Student: The target is a DUF6916 domain-containing protein from Gammaproteobacteria: MNVAAQFPMPTFAQLQAADPYAFALWLGADNRVAIERVQLTQGVAMSARHECFLVFFALPAGLLPQQGVYRVIGPEQQEWLLLMTPVQPEPDGRHVLQAVLHREREPQP

The starting design is a 92-residue minibinder: GPVRVEERDVTPEEAEKIIEEYASKGKVVVEDSELELFEVEDEDDDDDDNVILIYRFRNASGEVIKLIILFVDLAKEPNFNAQSFLIELLQQ

The two are predicted to dock like this:
């Protein structure tokens, strides 16, 4: 089984429905830091069966992130493993991590 | 297998040149940048399910230092998940 089976990927709908302030970044050893979802953007999907979206999380002031694989905690203790990259900081100076998600669409009701 | 991987150490200028070369071939998606999404042919391409995904990897200063280029055959991997694939690749 690959890593995705252990930590499922979020859907656009899950991220859109979540309170932007209900996210945290796992730092290990029972440490976590609150992060804010500051942007969620649709992208161009690779096929009709896929969705593509970009999610942006602002870190607390003073934290300087690096590109890497992060364990992100969402509402209701959902956990995701996301490859994230630092991008342009927020106007208030907070550093921002971006994840780009290309995944199969979930079936529509 | 159904995904071929190329990793290229690059300067920011080399990265943009490489991306432009692939963009001329169509079916290219550029990841990890809110500023650059190339068009991808999908449901209009009945016999050609090949796509190219290009990931920019950056240093702490935000400069691009590597491209990871994925050549994906969606006919063989219709449920391909780019994030999951890249995470597995980087953790090896």
């Amino acid at each position: 089984m690959n890593v995705a089976a252990q930590f499922p990927m979020p859907t656009f709908a899950q991220l859109q429905a979540a309170d932007p302030y209900a996210f945290a970044l796992w730092l290990g050893a029972d440490n976590r830091v609150a992060i804010e979802r500051v942007q969620l953007t649709q992208g161009v999907a690779m096929s009709a069966r896929h969705e593509c979206f970009l999610v942006f999380f602002a870190l607390p002031a003073g934290l300087l992130p690096q590109q890497g694989v992060y364990r992100v905690i969402g509402p209701e203790q959902q956990e995701w493993l996301l490859l994230m990259t630092p991008v342009q900081p927020e106007p208030d100076g907070r550093h921002v991590l971006q994840a780009v998600l290309h995944r199969e669409r979930e079936p529509q009701p | 297998g159904p995904v071929r991987v190329e990793e290229r150490d690059v300067t920011p200028e080399e990265a943009e040149k490489i991306i432009e070369e692939y963009a001329s071939k169509g079916k290219v998606v550029v990841e990890d940048s809110e500023l650059e999404l190339f068009e991808v042919e999908d449901e209009d391409d009945d016999d050609d399910d090949n796509v190219i995904l290009i990931y920019r990897f950056r240093n702490a200063s935000g400069e691009v230092i590597k491209l990871i280029i994925l050549f994906v055959d969606l006919a063989k991997e219709p449920n391909f998940n780019a994030q999951s694939f890249l995470i597995e690749l980087l953790q090896q």

Where do they meet?

Tutor: On the target's strands and neighboring loops. The binder's second helix lays Q83, L86, I87 and L90 against a hydrophobic patch that includes target V69, L81, L82 and L83. Binder V51, L53, L74 and F80 gather around M46 in a target loop. Every structure and effect on binding here is computed, not measured.

Student: How should N81D rank against the starting design?

Tutor: Above it in predicted binding, so it is kept. In this binder loop, asparagine only grazes target M9, H102 and R103, whereas aspartate settles against R103. Its negative charge probably suits the positive arginine.

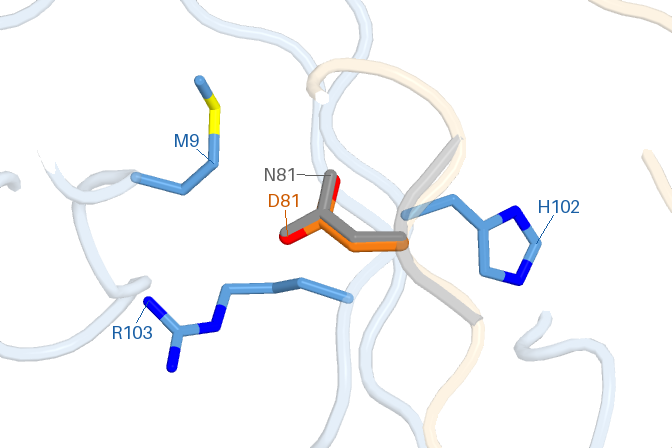
N81D, with the old side chain gray, the new one orange, and target M9, H102 and R103 blue. In every panel, a dashed line is a polar contact in that particular model; the text goes by what most predictions agree on, which may be fewer bonds.

Student: Does adding E39R make a weaker or stronger partner?

Tutor: Stronger, by prediction, and it is carried forward. Glutamate on the binder's third strand has no lasting target contact, while arginine brushes target M46 and S47. Binder L35 and L53 also gain contact with target H102. A long, positive side chain may suit the approach to that loop.

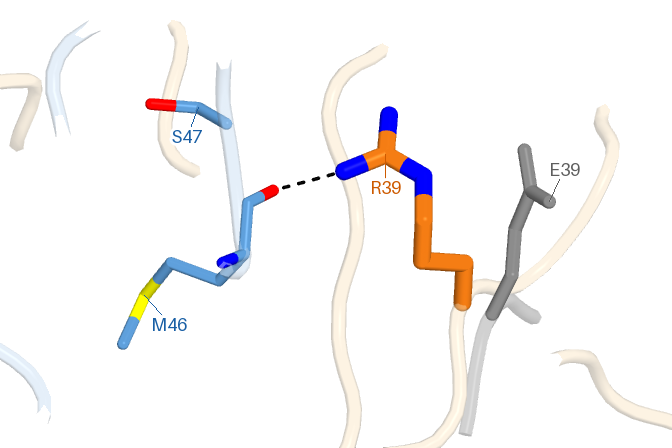
E39R beside target M46 and S47.

Student: Is the binder worse after V30S/S33E/N79H than the best design so far?

Tutor: Yes, it is predicted to bind worse. Serine gives up V30's packing on target G43, C52 and L54, and backbone hydrogen bonds to target Q98 disappear. E33 meets target V87, and H79 hydrogen-bonds to target E104, apparently without compensating. No single substitution can take the blame.

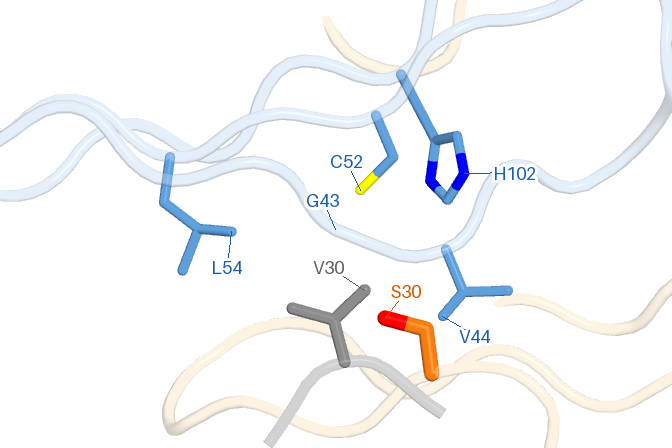
V30S with target G43, V44, C52 and L54.

Student: Where does L35M rank?

Tutor: Level with the best design so far in predicted binding, so leucine stays. On the third strand, it rests on target V100 and H102. Methionine retains only V100, which suggests that another hydrophobic side chain can serve without the H102 contact.

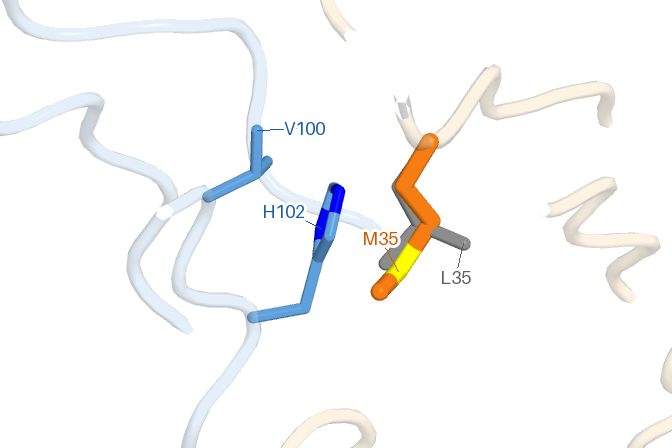
L35M with target V100 and H102.

Student: Is the L35H mutant a weaker or stronger partner?

Tutor: Weaker, the prediction says. Like methionine, histidine keeps target V100 and loses H102, so the difference may be its polar ring against a hydrophobic valine. Binder D32 and E34 also lose their backbone hydrogen bonds to target Q98.

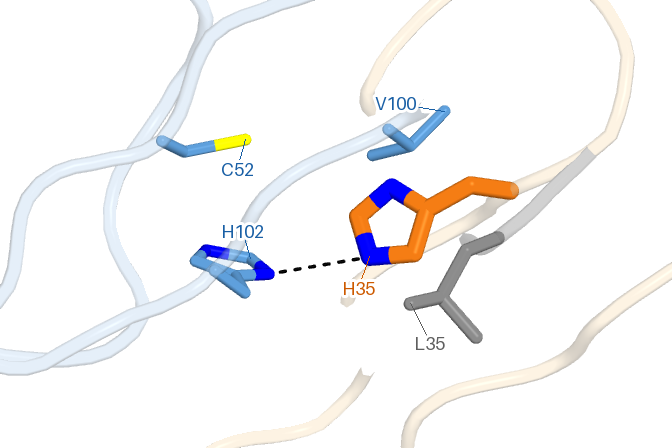
L35H with target C52, V100 and H102.

Student: Does R39F/Y55S/I87F leave a worse binder?

Tutor: Yes, far worse in prediction. Beforehand, R39 skims the target's M46 loop, Y55 hydrogen-bonds to target Q67 and leans on L83, and I87 sits against target V69, L81 and L82. The mutant cannot be placed reliably on the target, so there are no new contacts to interpret, and the three effects cannot be separated.

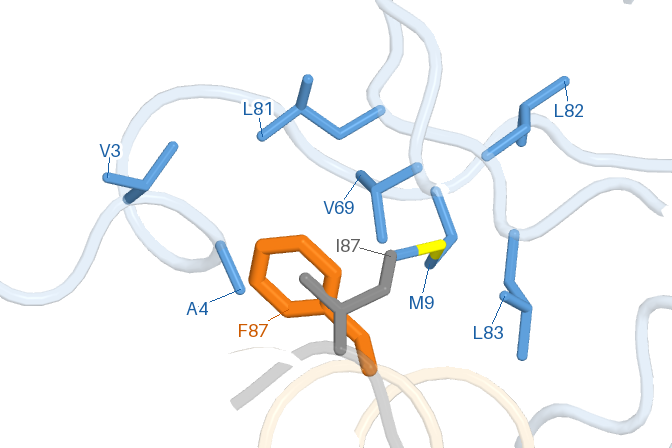
I87F with target M9, V69, L81, L82 and L83.

Student: How does R39N compare with the best design so far?

Tutor: It falls below it in computed binding. Asparagine still grazes target M46 but loses S47, and binder L35 and L53 come away from target H102. Since a neutral residue also trails arginine, its advantage probably involves reach or positive charge, beyond simply removing glutamate.

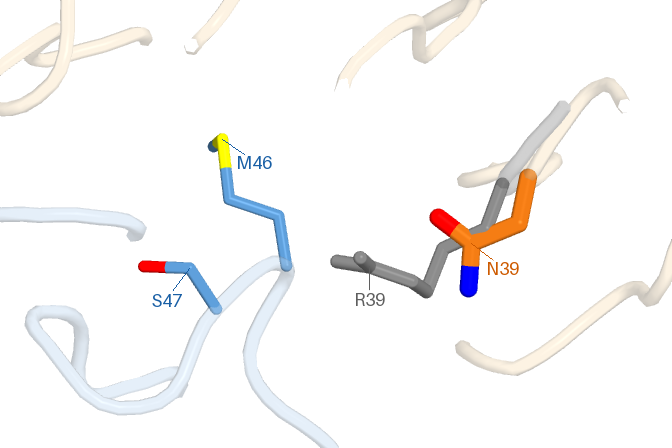
R39N near target M46 and S47.

Student: Is G26H/V30S/F57V weaker or stronger?

Tutor: Stronger, as modelled, and all three join the best design so far. The contacts don't explain why. Binder loop position 26 has no steady target contact either way, S30 loses valine's packing, and position 57 only brushes target Q67 before and after. The backbone bonds to target Q98 go too, so they seem dispensable.

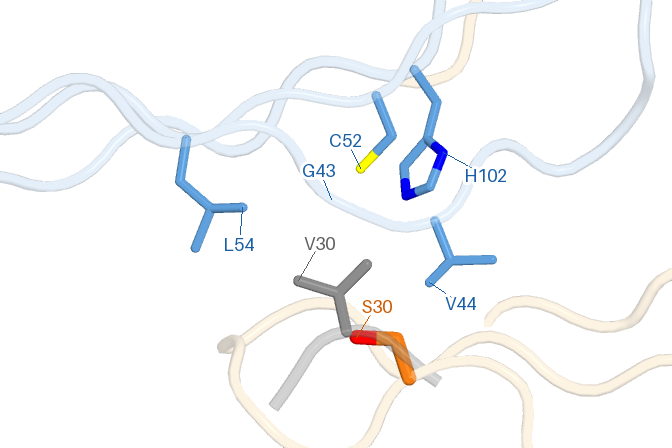
V30S alongside target G43, V44, C52, L54 and H102.

Student: Is binding worse with S33E added alone?

Tutor: No, it is expected to be about the same, and serine stays. In its loop, serine lies against target V100, while glutamate finds no stable partner. That contact seems to contribute little.

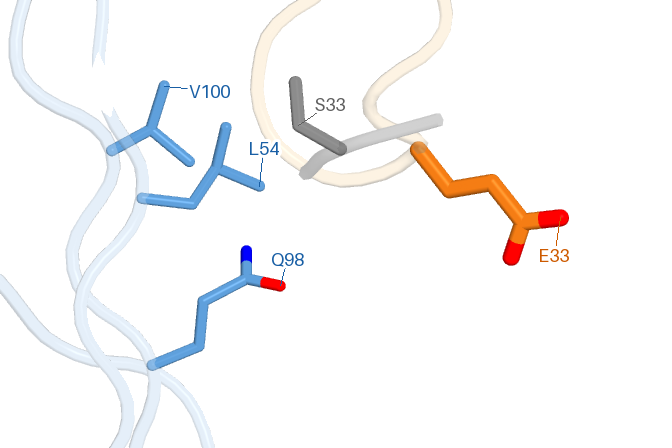
S33E with target L54, Q98 and V100.

Student: Where should L37K/L74E/I87M be ranked?

Tutor: Far below the best design so far in predicted binding. Binder L37 and L74 both press on target M46, and I87 covers the patch around target L82. No dependable arrangement emerges for the mutant. Placing charges around a hydrophobic methionine is a plausible cause, though I87M may contribute.

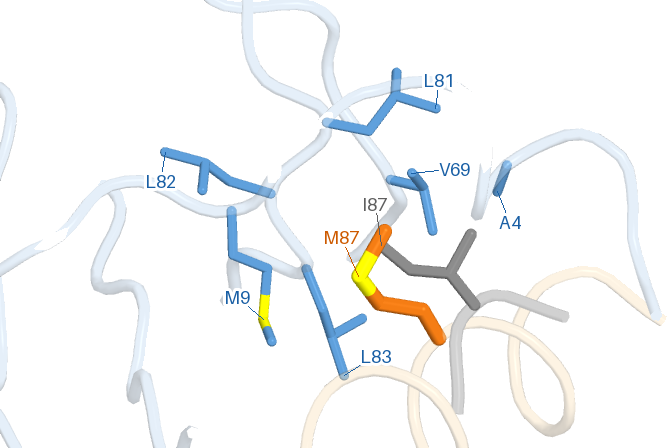
I87M with target V69, L81, L82 and L83.

Student: Does L37M/L74V/E88N weaken or strengthen the pairing?

Tutor: Neither, by prediction, so it isn't kept. M37 and V74 both preserve contact with target M46, and M37 adds target H102. N88 loses glutamate's faint touch on target N2. The positions around M46 seem to tolerate different shapes when they remain hydrophobic.

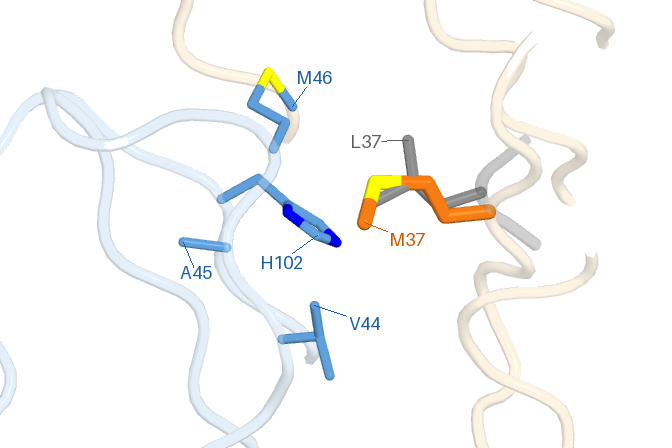
L37M with target V44, A45, M46 and H102.

Student: Is the binder worse after V29I?

Tutor: No, its modelled binding is about the same. Both side chains reach from the second strand to target V44. Isoleucine's extra carbon brings no evident benefit, and valine remains.

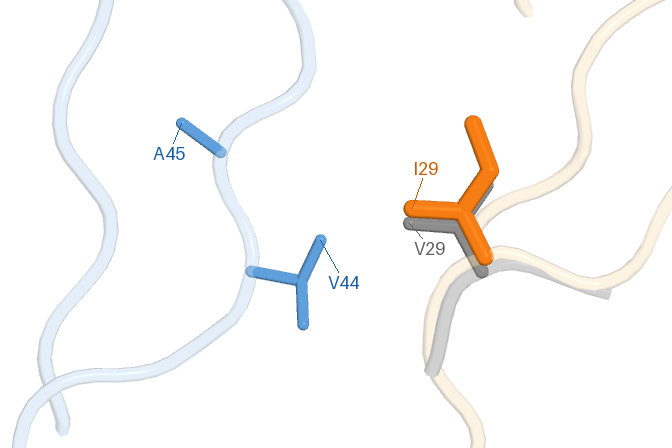
V29I beside target V44 and A45.

Student: How should L37N rank?

Tutor: Below the best design so far, as computed. Asparagine contacts target H102 instead of M46, and binder L53 loses M46 as well. This lone substitution supports the inference that position 37 needs a hydrophobic side chain to help enclose the methionine.

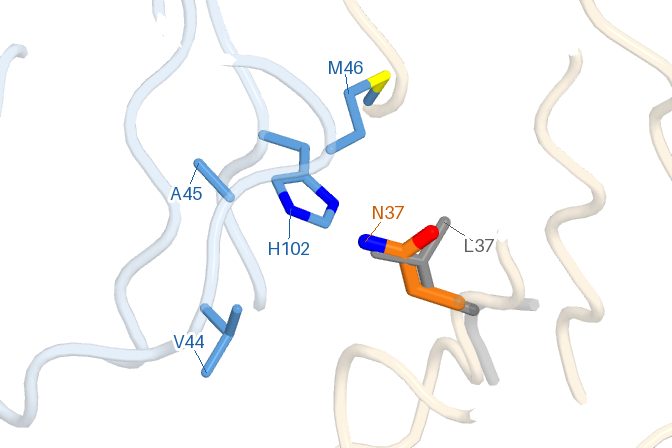
L37N with target V44, A45, M46 and H102.

Student: Is R39E/V40P/D81N a weaker or stronger partner?

Tutor: Weaker, in the prediction. In the best design so far, R39 hydrogen-bonds to the backbone of target M46, and glutamate loses that bond. Binder position 40 makes no steady contact either way. N81 still lies against target R103, but without a complementary charge. Undoing two earlier gains plausibly explains the result, although proline could also matter.

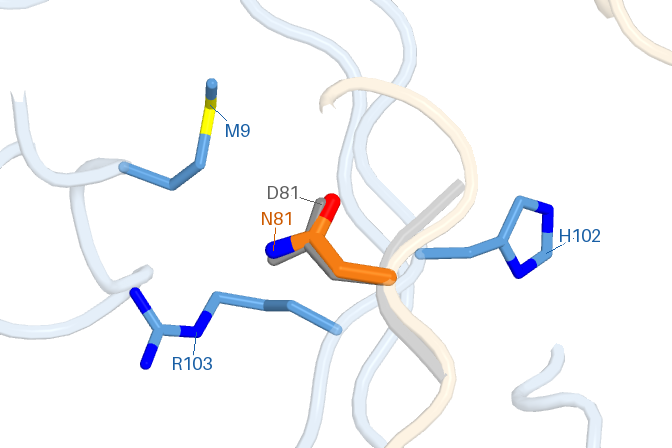
D81N near target M9, H102 and R103.

Student: Does E88P make the binder worse?

Tutor: No, predicted binding is about the same, and glutamate stays. Proline drops a glancing contact with target N2, while binder L35 regains target H102. Proline often disrupts helices, but no net cost shows here, near the end of the chain.

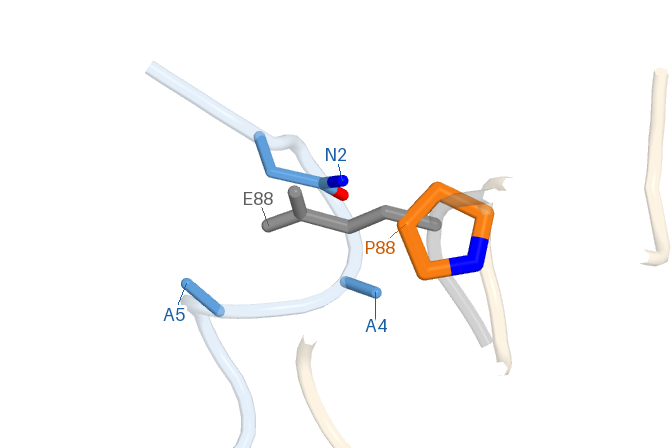
E88P with target N2, A4 and A5.

Student: Where does I87V stand against the best design so far?

Tutor: Level in computed binding, so isoleucine remains. The shorter valine holds on to target V69 and L81 but loses L82 and L83. Binder Q91 now meets target V69, and Y55 hydrogen-bonds to target T85, which may offset the loss.

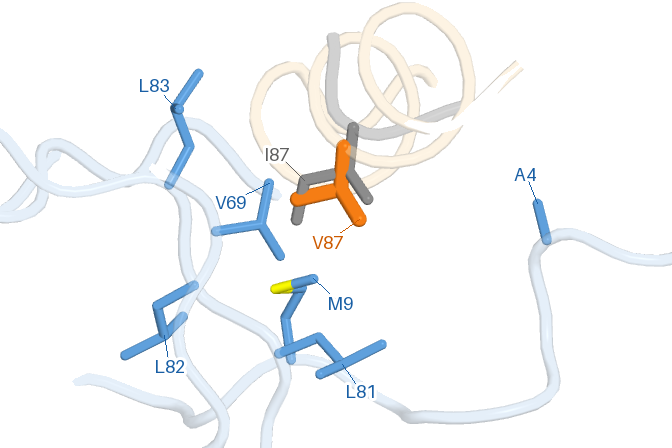
I87V with target V69, L81, L82 and L83.

Student: Is the S84M mutant weaker or stronger?

Tutor: Neither, as modelled, and it is not carried forward. Serine on the second helix scarcely reaches target M9, while methionine nestles against it. Added hydrophobic contact does not necessarily improve a design.

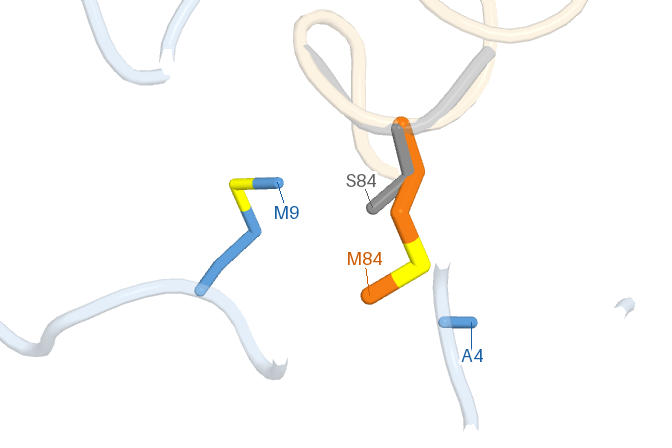
S84M beside target A4 and M9.

Student: Is the binder worse after V51F/L74N/Q83W?

Tutor: Yes, it is predicted to bind far worse. F51 still meets target M46, but N74 lets go of it. Binder Q83 hydrogen-bonds to the backbone of target L83 and V100, and tryptophan keeps only the V100 bond. The bonds from binder R39 to target M46 and from binder A82 to target H102 also vanish. Both regions are disturbed, perhaps by added bulk and lost hydrophobic packing, but no substitution is isolated.

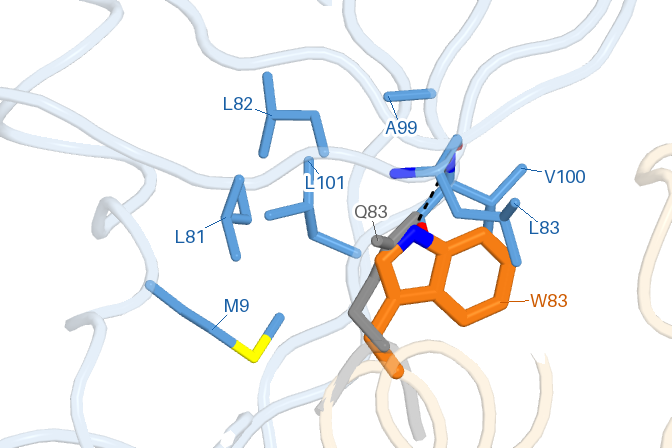
Q83W with target M9, L83, V100 and L101.

Student: Which design is best overall?

Tutor: The one carrying G26H/V30S/E39R/F57V/N81D, which has a confidently modelled interface and is predicted to bind far better than the start: GPVRVEERDVTPEEAEKIIEEYASKHKVVSEDSELELFRVEDEDDDDDDNVILIYRVRNASGEVIKLIILFVDLAKEPNFDAQSFLIELLQQ

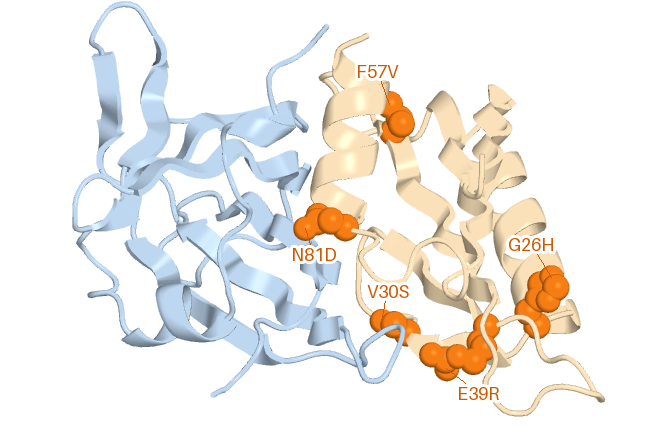
The whole final complex, with the target pale blue, the binder pale orange, and side chains that differ from the start as orange spheres.

Student: What does this target want from a binder?

Tutor: The predictions favor a hydrophobic enclosure for target M46, made from binder L37, V51, L53, L74 and F80. Methionine at 37 and valine at 74 are tolerated together. A second hydrophobic group, binder L86, I87 and L90, covers the patch around target L83, and valine also serves at 87.

Hydrogen bonds accompany that packing in the model. Binder Q83 bonds to the target backbone, Y55 to target Q67, and the backbone of A82 to that of target H102, though none of these positions is changed alone. Single substitutions do favor two charged residues: aspartate at 81 beside target R103, and arginine at 39 reaching the M46 loop.

The predictions argue against asparagine at 37, histidine at 35, and glutamate or asparagine at 39. Polar residues at 74, serine at 55 and bulky aromatics at 51, 83 or 87 also deserve caution, although that evidence comes only from combined substitutions.